User: What surface of UPF0235 protein PM1313, from Pasteurella multocida, does this 94-residue minibinder cover?

Target: MTQLPAVEKQEEHLRLRIFLQPKASKDQIVGLHDNELKITITAPPIDGQANAHLLKFLSKTFKVPKSSIVLEKGELNRHKQILIPNPKVIPTEVNVLLK

Starting binder: SRRRLRRARRRVRRILYRAGELLRRGESLESPEVRRLIRRIIRELVRIGEEEEAQRILNRVFRELYYEDPALVDAELYYDLQEELEEEFERRSQ

Folding the sequences together gives this model.
Amino acid sequence: MTQLPAVEKQEEHLRLRIFLQPKASKDQIVGLHDNELKITITAPPIDGQANAHLLKFLSKTFKVPKSSIVLEKGELNRHKQILIPNPKVIPTEVNVLLK
Amino acid sequence: SRRRLRRARRRVRRILYRAGELLRRGESLESPEVRRLIRRIIRELVRIGEEEEAQRILNRVFRELYYEDPALVDAELYYDLQEELEEEFERRSQ
């Protein structure tokens, strides 16, 4: 297996490989799903609303400026690769995957 | 070319509306009827010839349906179609 991990920490940065489920009942980090971090959000997947909402959710969750978060891959699909520089908080669901 | 794109968009919208209705009634994405409609949508979009234009049309149809009634947009169907469209264009480039 040469799969990249769902959560990867390098120096000051955290990289997330996300399985996104939009139009859900709430925003939450669910946990590991097929070697990706499953995240639900309430926003629909159209007009960039899901991406914008995801970035806002991550900014609030990891306590970083929204503008510092980078959507590296997955503009139009459910599999997102996101870079979070200098997270101030790492939620439990993510921390348990950092090994 | 614009007239072809408008006709393709209208056809995709009609098929997508029907697929969305079946999903709202409780059909799964794996049901034979839904899979048949998905394949028809992909066929129409691939005939456009360029992946970016096909993606723009698909996104436009979803946007139009969402603003008509948010219940017409199934998020899993949206991502399934995007993924299958990318895969089909990749196959044709090989």

Advisor: Mostly loops, including target Pro22, Pro44 to Asp47, and Leu76 to Arg78. All structures and binding outcomes here are computed predictions, not measurements. Each trial makes replacements in the template, the best binder so far.

User: Is glutamate 86 to leucine an improvement over the start?

Advisor: Yes, a predicted improvement, and it becomes the template. On binder helix 4, the glutamate only grazes target Asn77, and leucine finds no lasting partner. Elsewhere, binder Tyr78 gains contact with target Ile46, which may help, while binder Ala75 leaves target Lys23.

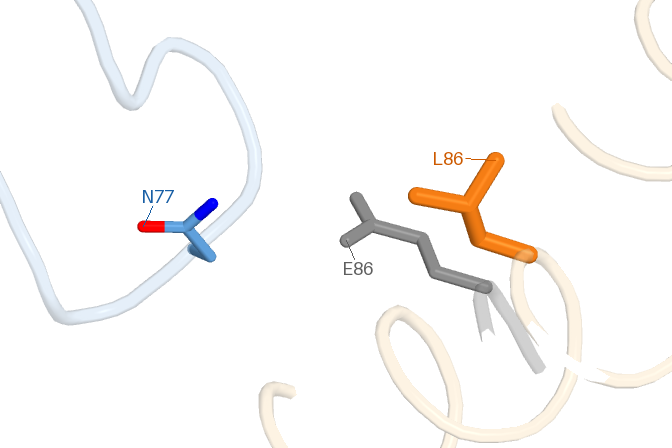
Glutamate 86 to leucine near target Asn77, with the old side chain gray, the new orange and target residues blue. The close-ups each come from a single predicted structure, whose polar contacts are dashed; the description keeps to bonds found in a majority of the models.

User: Does tyrosine 79 to tryptophan, with aspartate 80 to tryptophan, reduce binding?

Advisor: Yes, predicted binding falls sharply. In the template, Tyr79 rests against target Pro22, Pro45, Leu76, Asn77 and Arg78, and binder Asp80 pairs with that arginine. The variant cannot be placed reliably; added bulk or lost charge could be responsible.

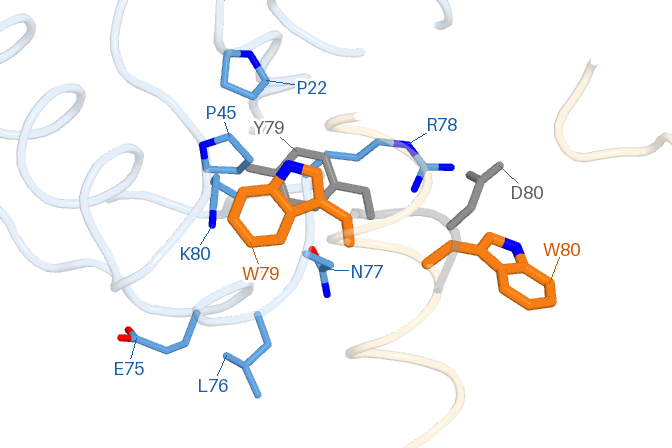
Tyrosine 79 and aspartate 80 to tryptophan, near target Pro22, Pro45 and Arg78.

User: How do glutamine 55 to glutamate and tyrosine 66 to phenylalanine look?

Advisor: Poor; modelled binding deteriorates. On binder helix 3, glutamate nearly loses the glutamine's contact with target Leu76. Phenylalanine still covers target Pro44 and Ile46 but lacks the hydroxyl. Either change may matter.

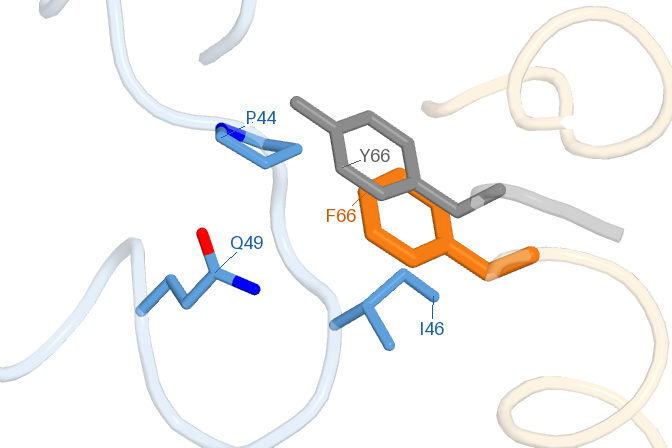
Tyrosine 66 to phenylalanine beside target Pro44, Ile46 and Gln49.

User: Do arginine 63 to histidine and tyrosine 66 to methionine improve affinity?

Advisor: No, predicted affinity drops steeply. On helix 3, histidine trades a salt bridge to target Asp47 for a hydrogen bond. Methionine still meets target Pro44 and Ile46, though a flexible chain may cover them less well than a ring.

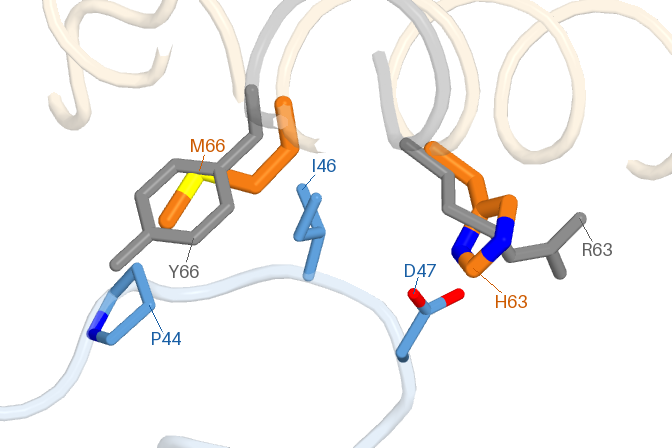
Arginine 63 to histidine and tyrosine 66 to methionine, with target Pro44, Ile46 and Asp47.

User: Do asparagine 59 to isoleucine and tyrosine 79 to proline make a better or worse binder?

Advisor: A far worse one, by prediction, with no dependable placement. Binder Asn59, on helix 3, only brushes target Leu76. Proline seems the likelier cause, since it removes the broadly engaged ring and may distort helix 4.

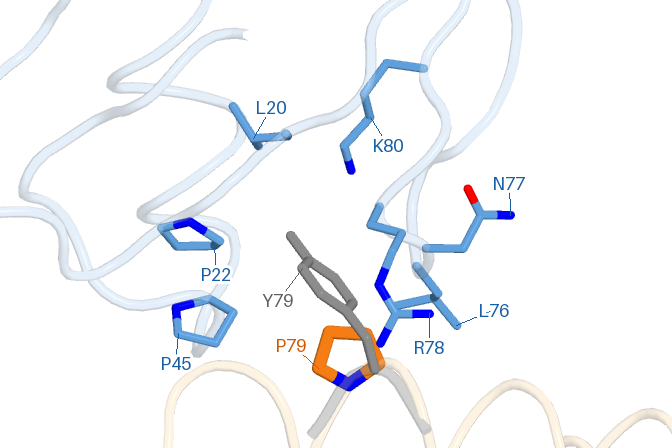
Tyrosine 79 to proline, overlaid on the template's pose, near target Pro22, Pro45 and Leu76.

User: Is glutamate 76 to glutamine, with glutamate 83 to glutamine, an improvement?

Advisor: No, it's a large predicted step backward. Both helix 4 glutamates form salt bridges with target Arg78, and the variant has no trustworthy pose. Glutamine is similar in size but neutral, suggesting that charge matters.

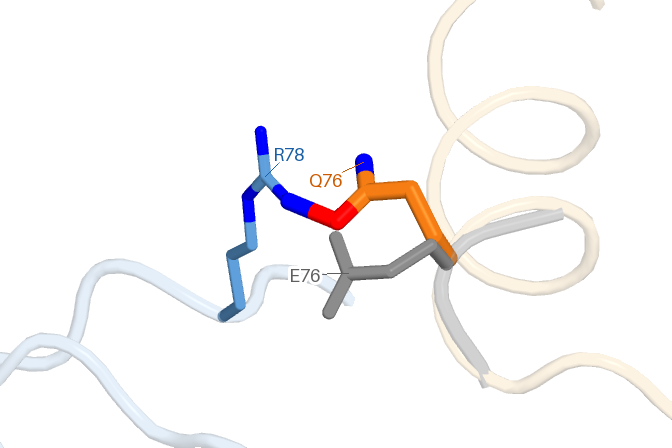
Glutamate 76 to glutamine beside target Arg78.

User: Do arginine 63 to serine and glutamine 82 to asparagine reduce binding?

Advisor: No, predicted binding increases, and both enter the template. Serine hydrogen-bonds to target Asp47 in place of the salt bridge. On helix 4, asparagine settles against target Leu76, which glutamine hardly reaches, and binder Glu83 gains a hydrogen bond to target Arg78's backbone. The shorter side chains may allow a closer fit, but neither earns separate credit.

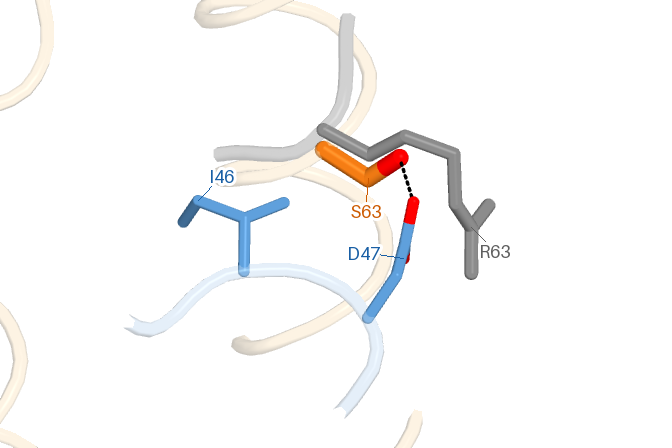
Arginine 63 to serine near target Ile46 and Asp47.

User: How do glutamate 52 to arginine and phenylalanine 62 to leucine look?

Advisor: Promising: computed binding improves, and the template takes both. On helix 3, position 52 has no stable target contact before or after, and leucine touches target Ile46 less than phenylalanine does. Binder Tyr67 now meets that isoleucine, but other contacts vanish, leaving the gain without a clear explanation.

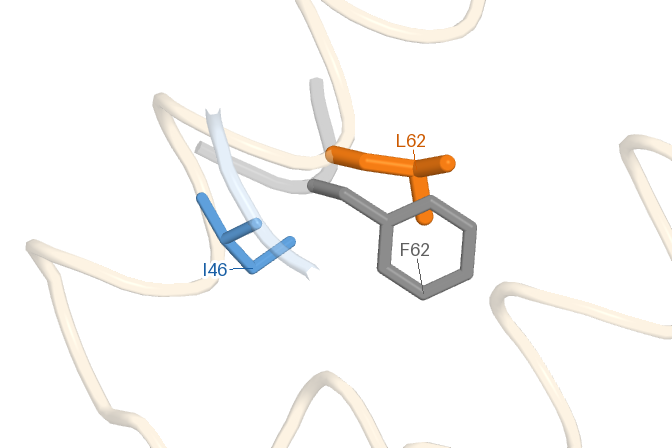
Phenylalanine 62 to leucine beside target Ile46.

User: Does glutamate 76 to leucine improve affinity?

Advisor: No, expected affinity drops greatly. Binder Glu76 holds target Arg78 through a salt bridge and a backbone hydrogen bond, whereas the variant has no reliable pose. This lone replacement strengthens the case for an acid here.

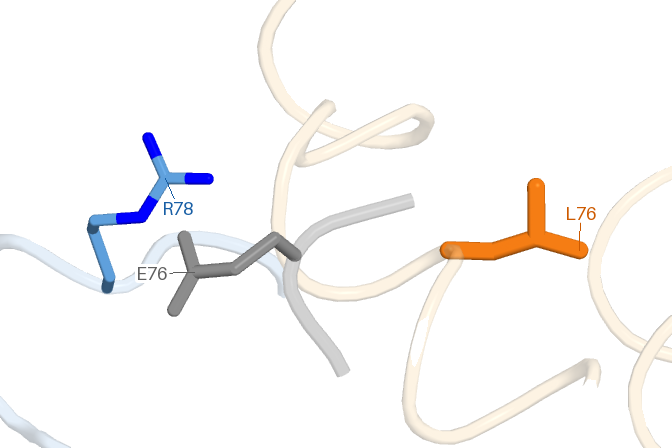
Glutamate 76 to leucine, overlaid on the template's pose, beside target Arg78.

User: Is the binder better or worse with alanine 75 to leucine and tyrosine 78 to tryptophan?

Advisor: Much worse in the predictions. Both original helix 4 residues lie against target Pro45, and the tyrosine also meets target Ile46. The variant's placement is uncertain; larger side chains may crowd this patch.

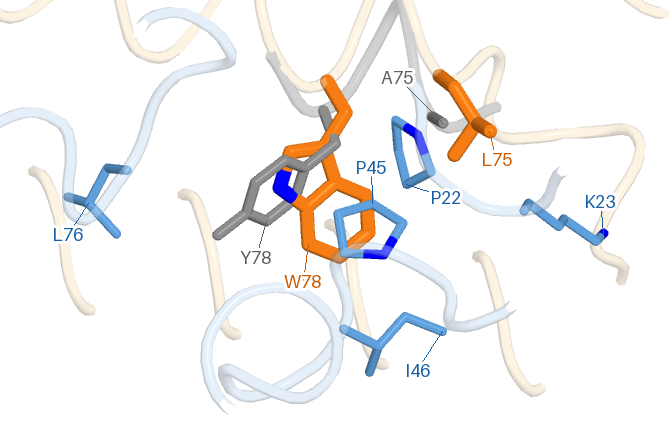
Alanine 75 to leucine and tyrosine 78 to tryptophan, near target Pro22, Pro45 and Ile46.

User: Are leucine 62 to lysine and tyrosine 66 to phenylalanine an improvement?

Advisor: No, a major predicted setback, without a dependable pose. Binder Leu62 skims target Ile46, which binder Tyr66 covers along with target Pro44. A charge beside this nonpolar patch may be costly, as may losing the hydroxyl.

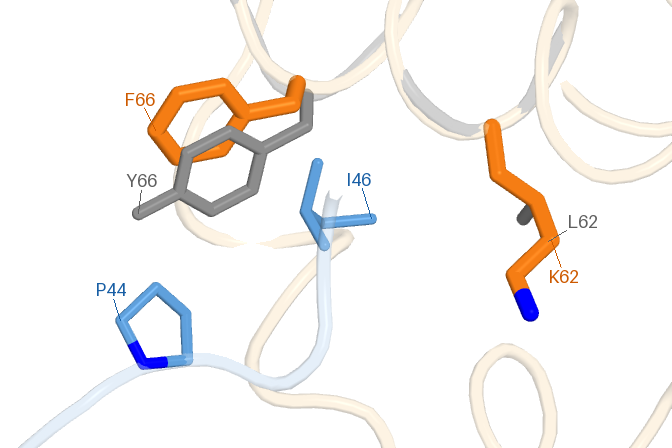
Leucine 62 to lysine and tyrosine 66 to phenylalanine, overlaid on the template's pose, near target Pro44 and Ile46.

User: Do tyrosine 67 to histidine and tyrosine 79 to glutamine reduce binding?

Advisor: Yes, modelled binding falls severely, and no convincing pose emerges. Binder Tyr67, on helix 3, hydrogen-bonds to target Asp47 and Gln49 in the template. Those bonds may count, but glutamine probably cannot match binder Tyr79's broad contact with the target's prolines.

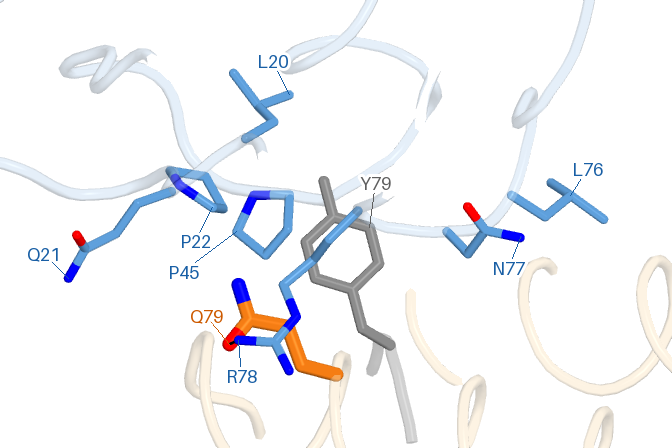
Tyrosine 79 to glutamine among target Pro22, Pro45 and Leu76.

User: How does glutamate 83 to valine look?

Advisor: Poor; predicted binding weakens. The glutamate touches target Asn77 and engages both the charge and backbone of target Arg78, while valine merely grazes the asparagine. Binder Asp80 also loses its salt bridge, suggesting that these acids work together.

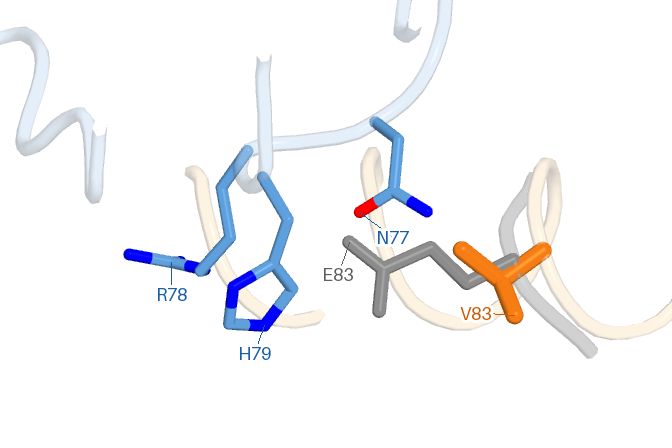
Glutamate 83 to valine near target Asn77, Arg78 and His79.

User: Do tyrosine 66 to phenylalanine and tyrosine 67 to leucine improve affinity?

Advisor: No, computed affinity drops. Phenylalanine stays against target Pro44 and Ile46, but leucine gives up position 67's contacts with target Ile46, Asp47 and Gln49. The two effects cannot be separated.

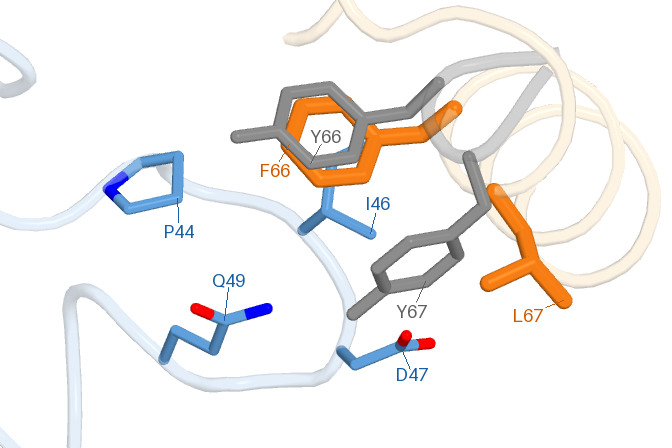
Tyrosine 66 to phenylalanine and tyrosine 67 to leucine, with target Pro44, Ile46, Asp47 and Gln49.

User: Do tyrosine 78 to valine and aspartate 80 to tyrosine make a better or worse binder?

Advisor: A worse one, as modelled. Valine retains target Pro45 but no longer reaches target Ile46, and the new tyrosine forfeits the salt bridge to target Arg78. Both losses plausibly contribute.

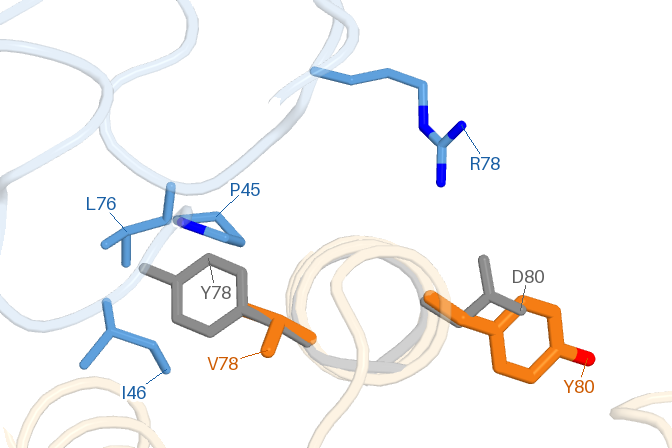
Tyrosine 78 to valine and aspartate 80 to tyrosine, near target Pro45, Ile46 and Arg78.

User: Is serine 63 to valine, with tyrosine 79 to tryptophan, an improvement?

Advisor: No, a long step backward in predicted binding. Valine touches target Ile46 and Asp47 but cannot supply serine's hydrogen bond to the aspartate. Tryptophan keeps the tyrosine's partners, though its bulk may fit them less well.

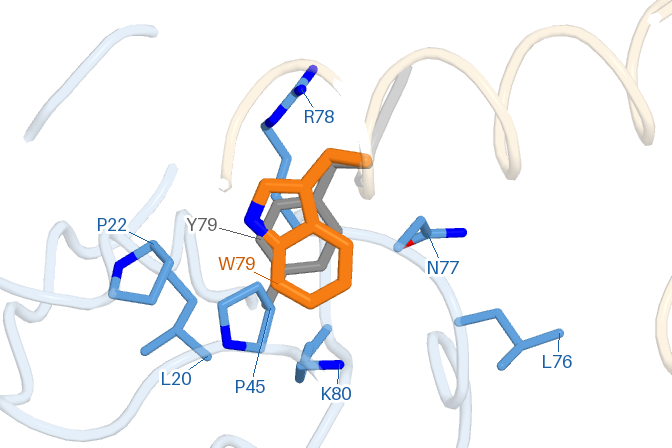
Tyrosine 79 to tryptophan among target Pro22, Pro45 and Arg78.

User: Does tyrosine 66 to leucine reduce binding?

Advisor: Yes, it greatly reduces predicted binding. The ring covers target Pro44 and Ile46, while the leucine variant cannot be positioned with confidence. A flat aromatic face probably suits the proline better than a branched chain.

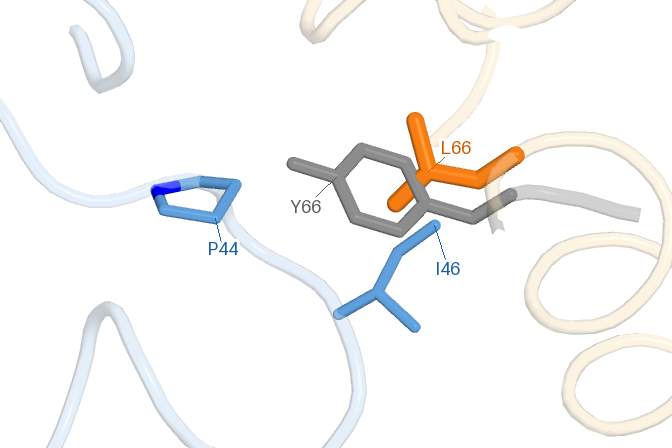
Tyrosine 66 to leucine beside target Pro44 and Ile46.

User: How do tyrosine 67 to histidine and leucine 86 to glutamate look?

Advisor: Promising: predicted binding improves, and both are kept. Histidine only brushes target Ile46 and Asp47, so the tyrosine's hydrogen bonds appear dispensable. Unlike leucine, the restored glutamate now hydrogen-bonds to target Asn77. Since leucine wins in the first trial, any benefit from glutamate would seem to depend on its surroundings.

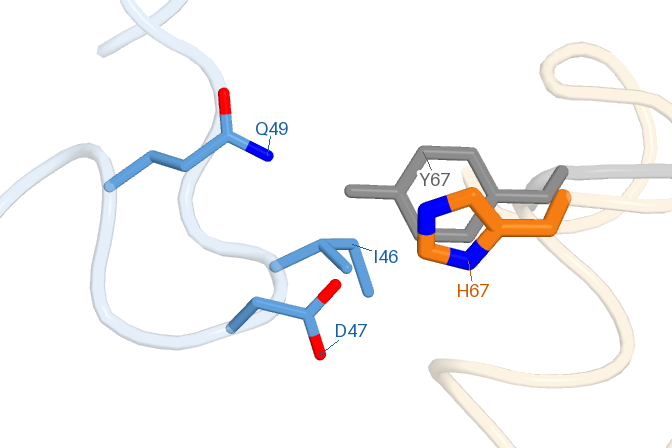
Tyrosine 67 to histidine near target Ile46, Asp47 and Gln49.

User: Which design is best overall?

Advisor: That last variant, which has a confidently modelled interface and far better predicted binding than the start. It carries the replacements Arg52, Leu62, Ser63, His67 and Asn82.

Final binder: SRRRLRRARRRVRRILYRAGELLRRGESLESPEVRRLIRRIIRELVRIGEEREAQRILNRVLSELYHEDPALVDAELYYDLNEELEEEFERRSQ

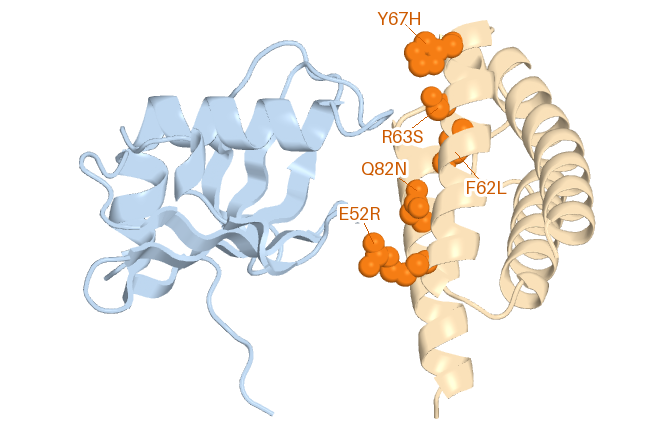
The final complex, with the target pale blue, the binder pale orange and side chains differing from the start as orange spheres.

User: What does this target want from a binder?

Advisor: The predictions favor aromatic rings on its nonpolar loops: binder Tyr66 over target Pro44 and Ile46, binder Tyr78 over target Pro45 and Ile46, and binder Tyr79 among target Pro22, Pro45 and Leu76, with the small binder Ala75 alongside. They also favor acids at binder positions 76, 80 and 83 around target Arg78.

Polar side chains complete the interface, though their individual value is less certain: binder Ser63 meets target Asp47, binder Gln55 and Asn82 meet target Leu76, and binder Glu86 meets target Asn77.

The predictions argue against removing the acids around the arginine, exchanging those tyrosines for nonaromatic residues, or adding bulk at binder positions 75, 78 and 79, although much of that evidence comes from paired replacements.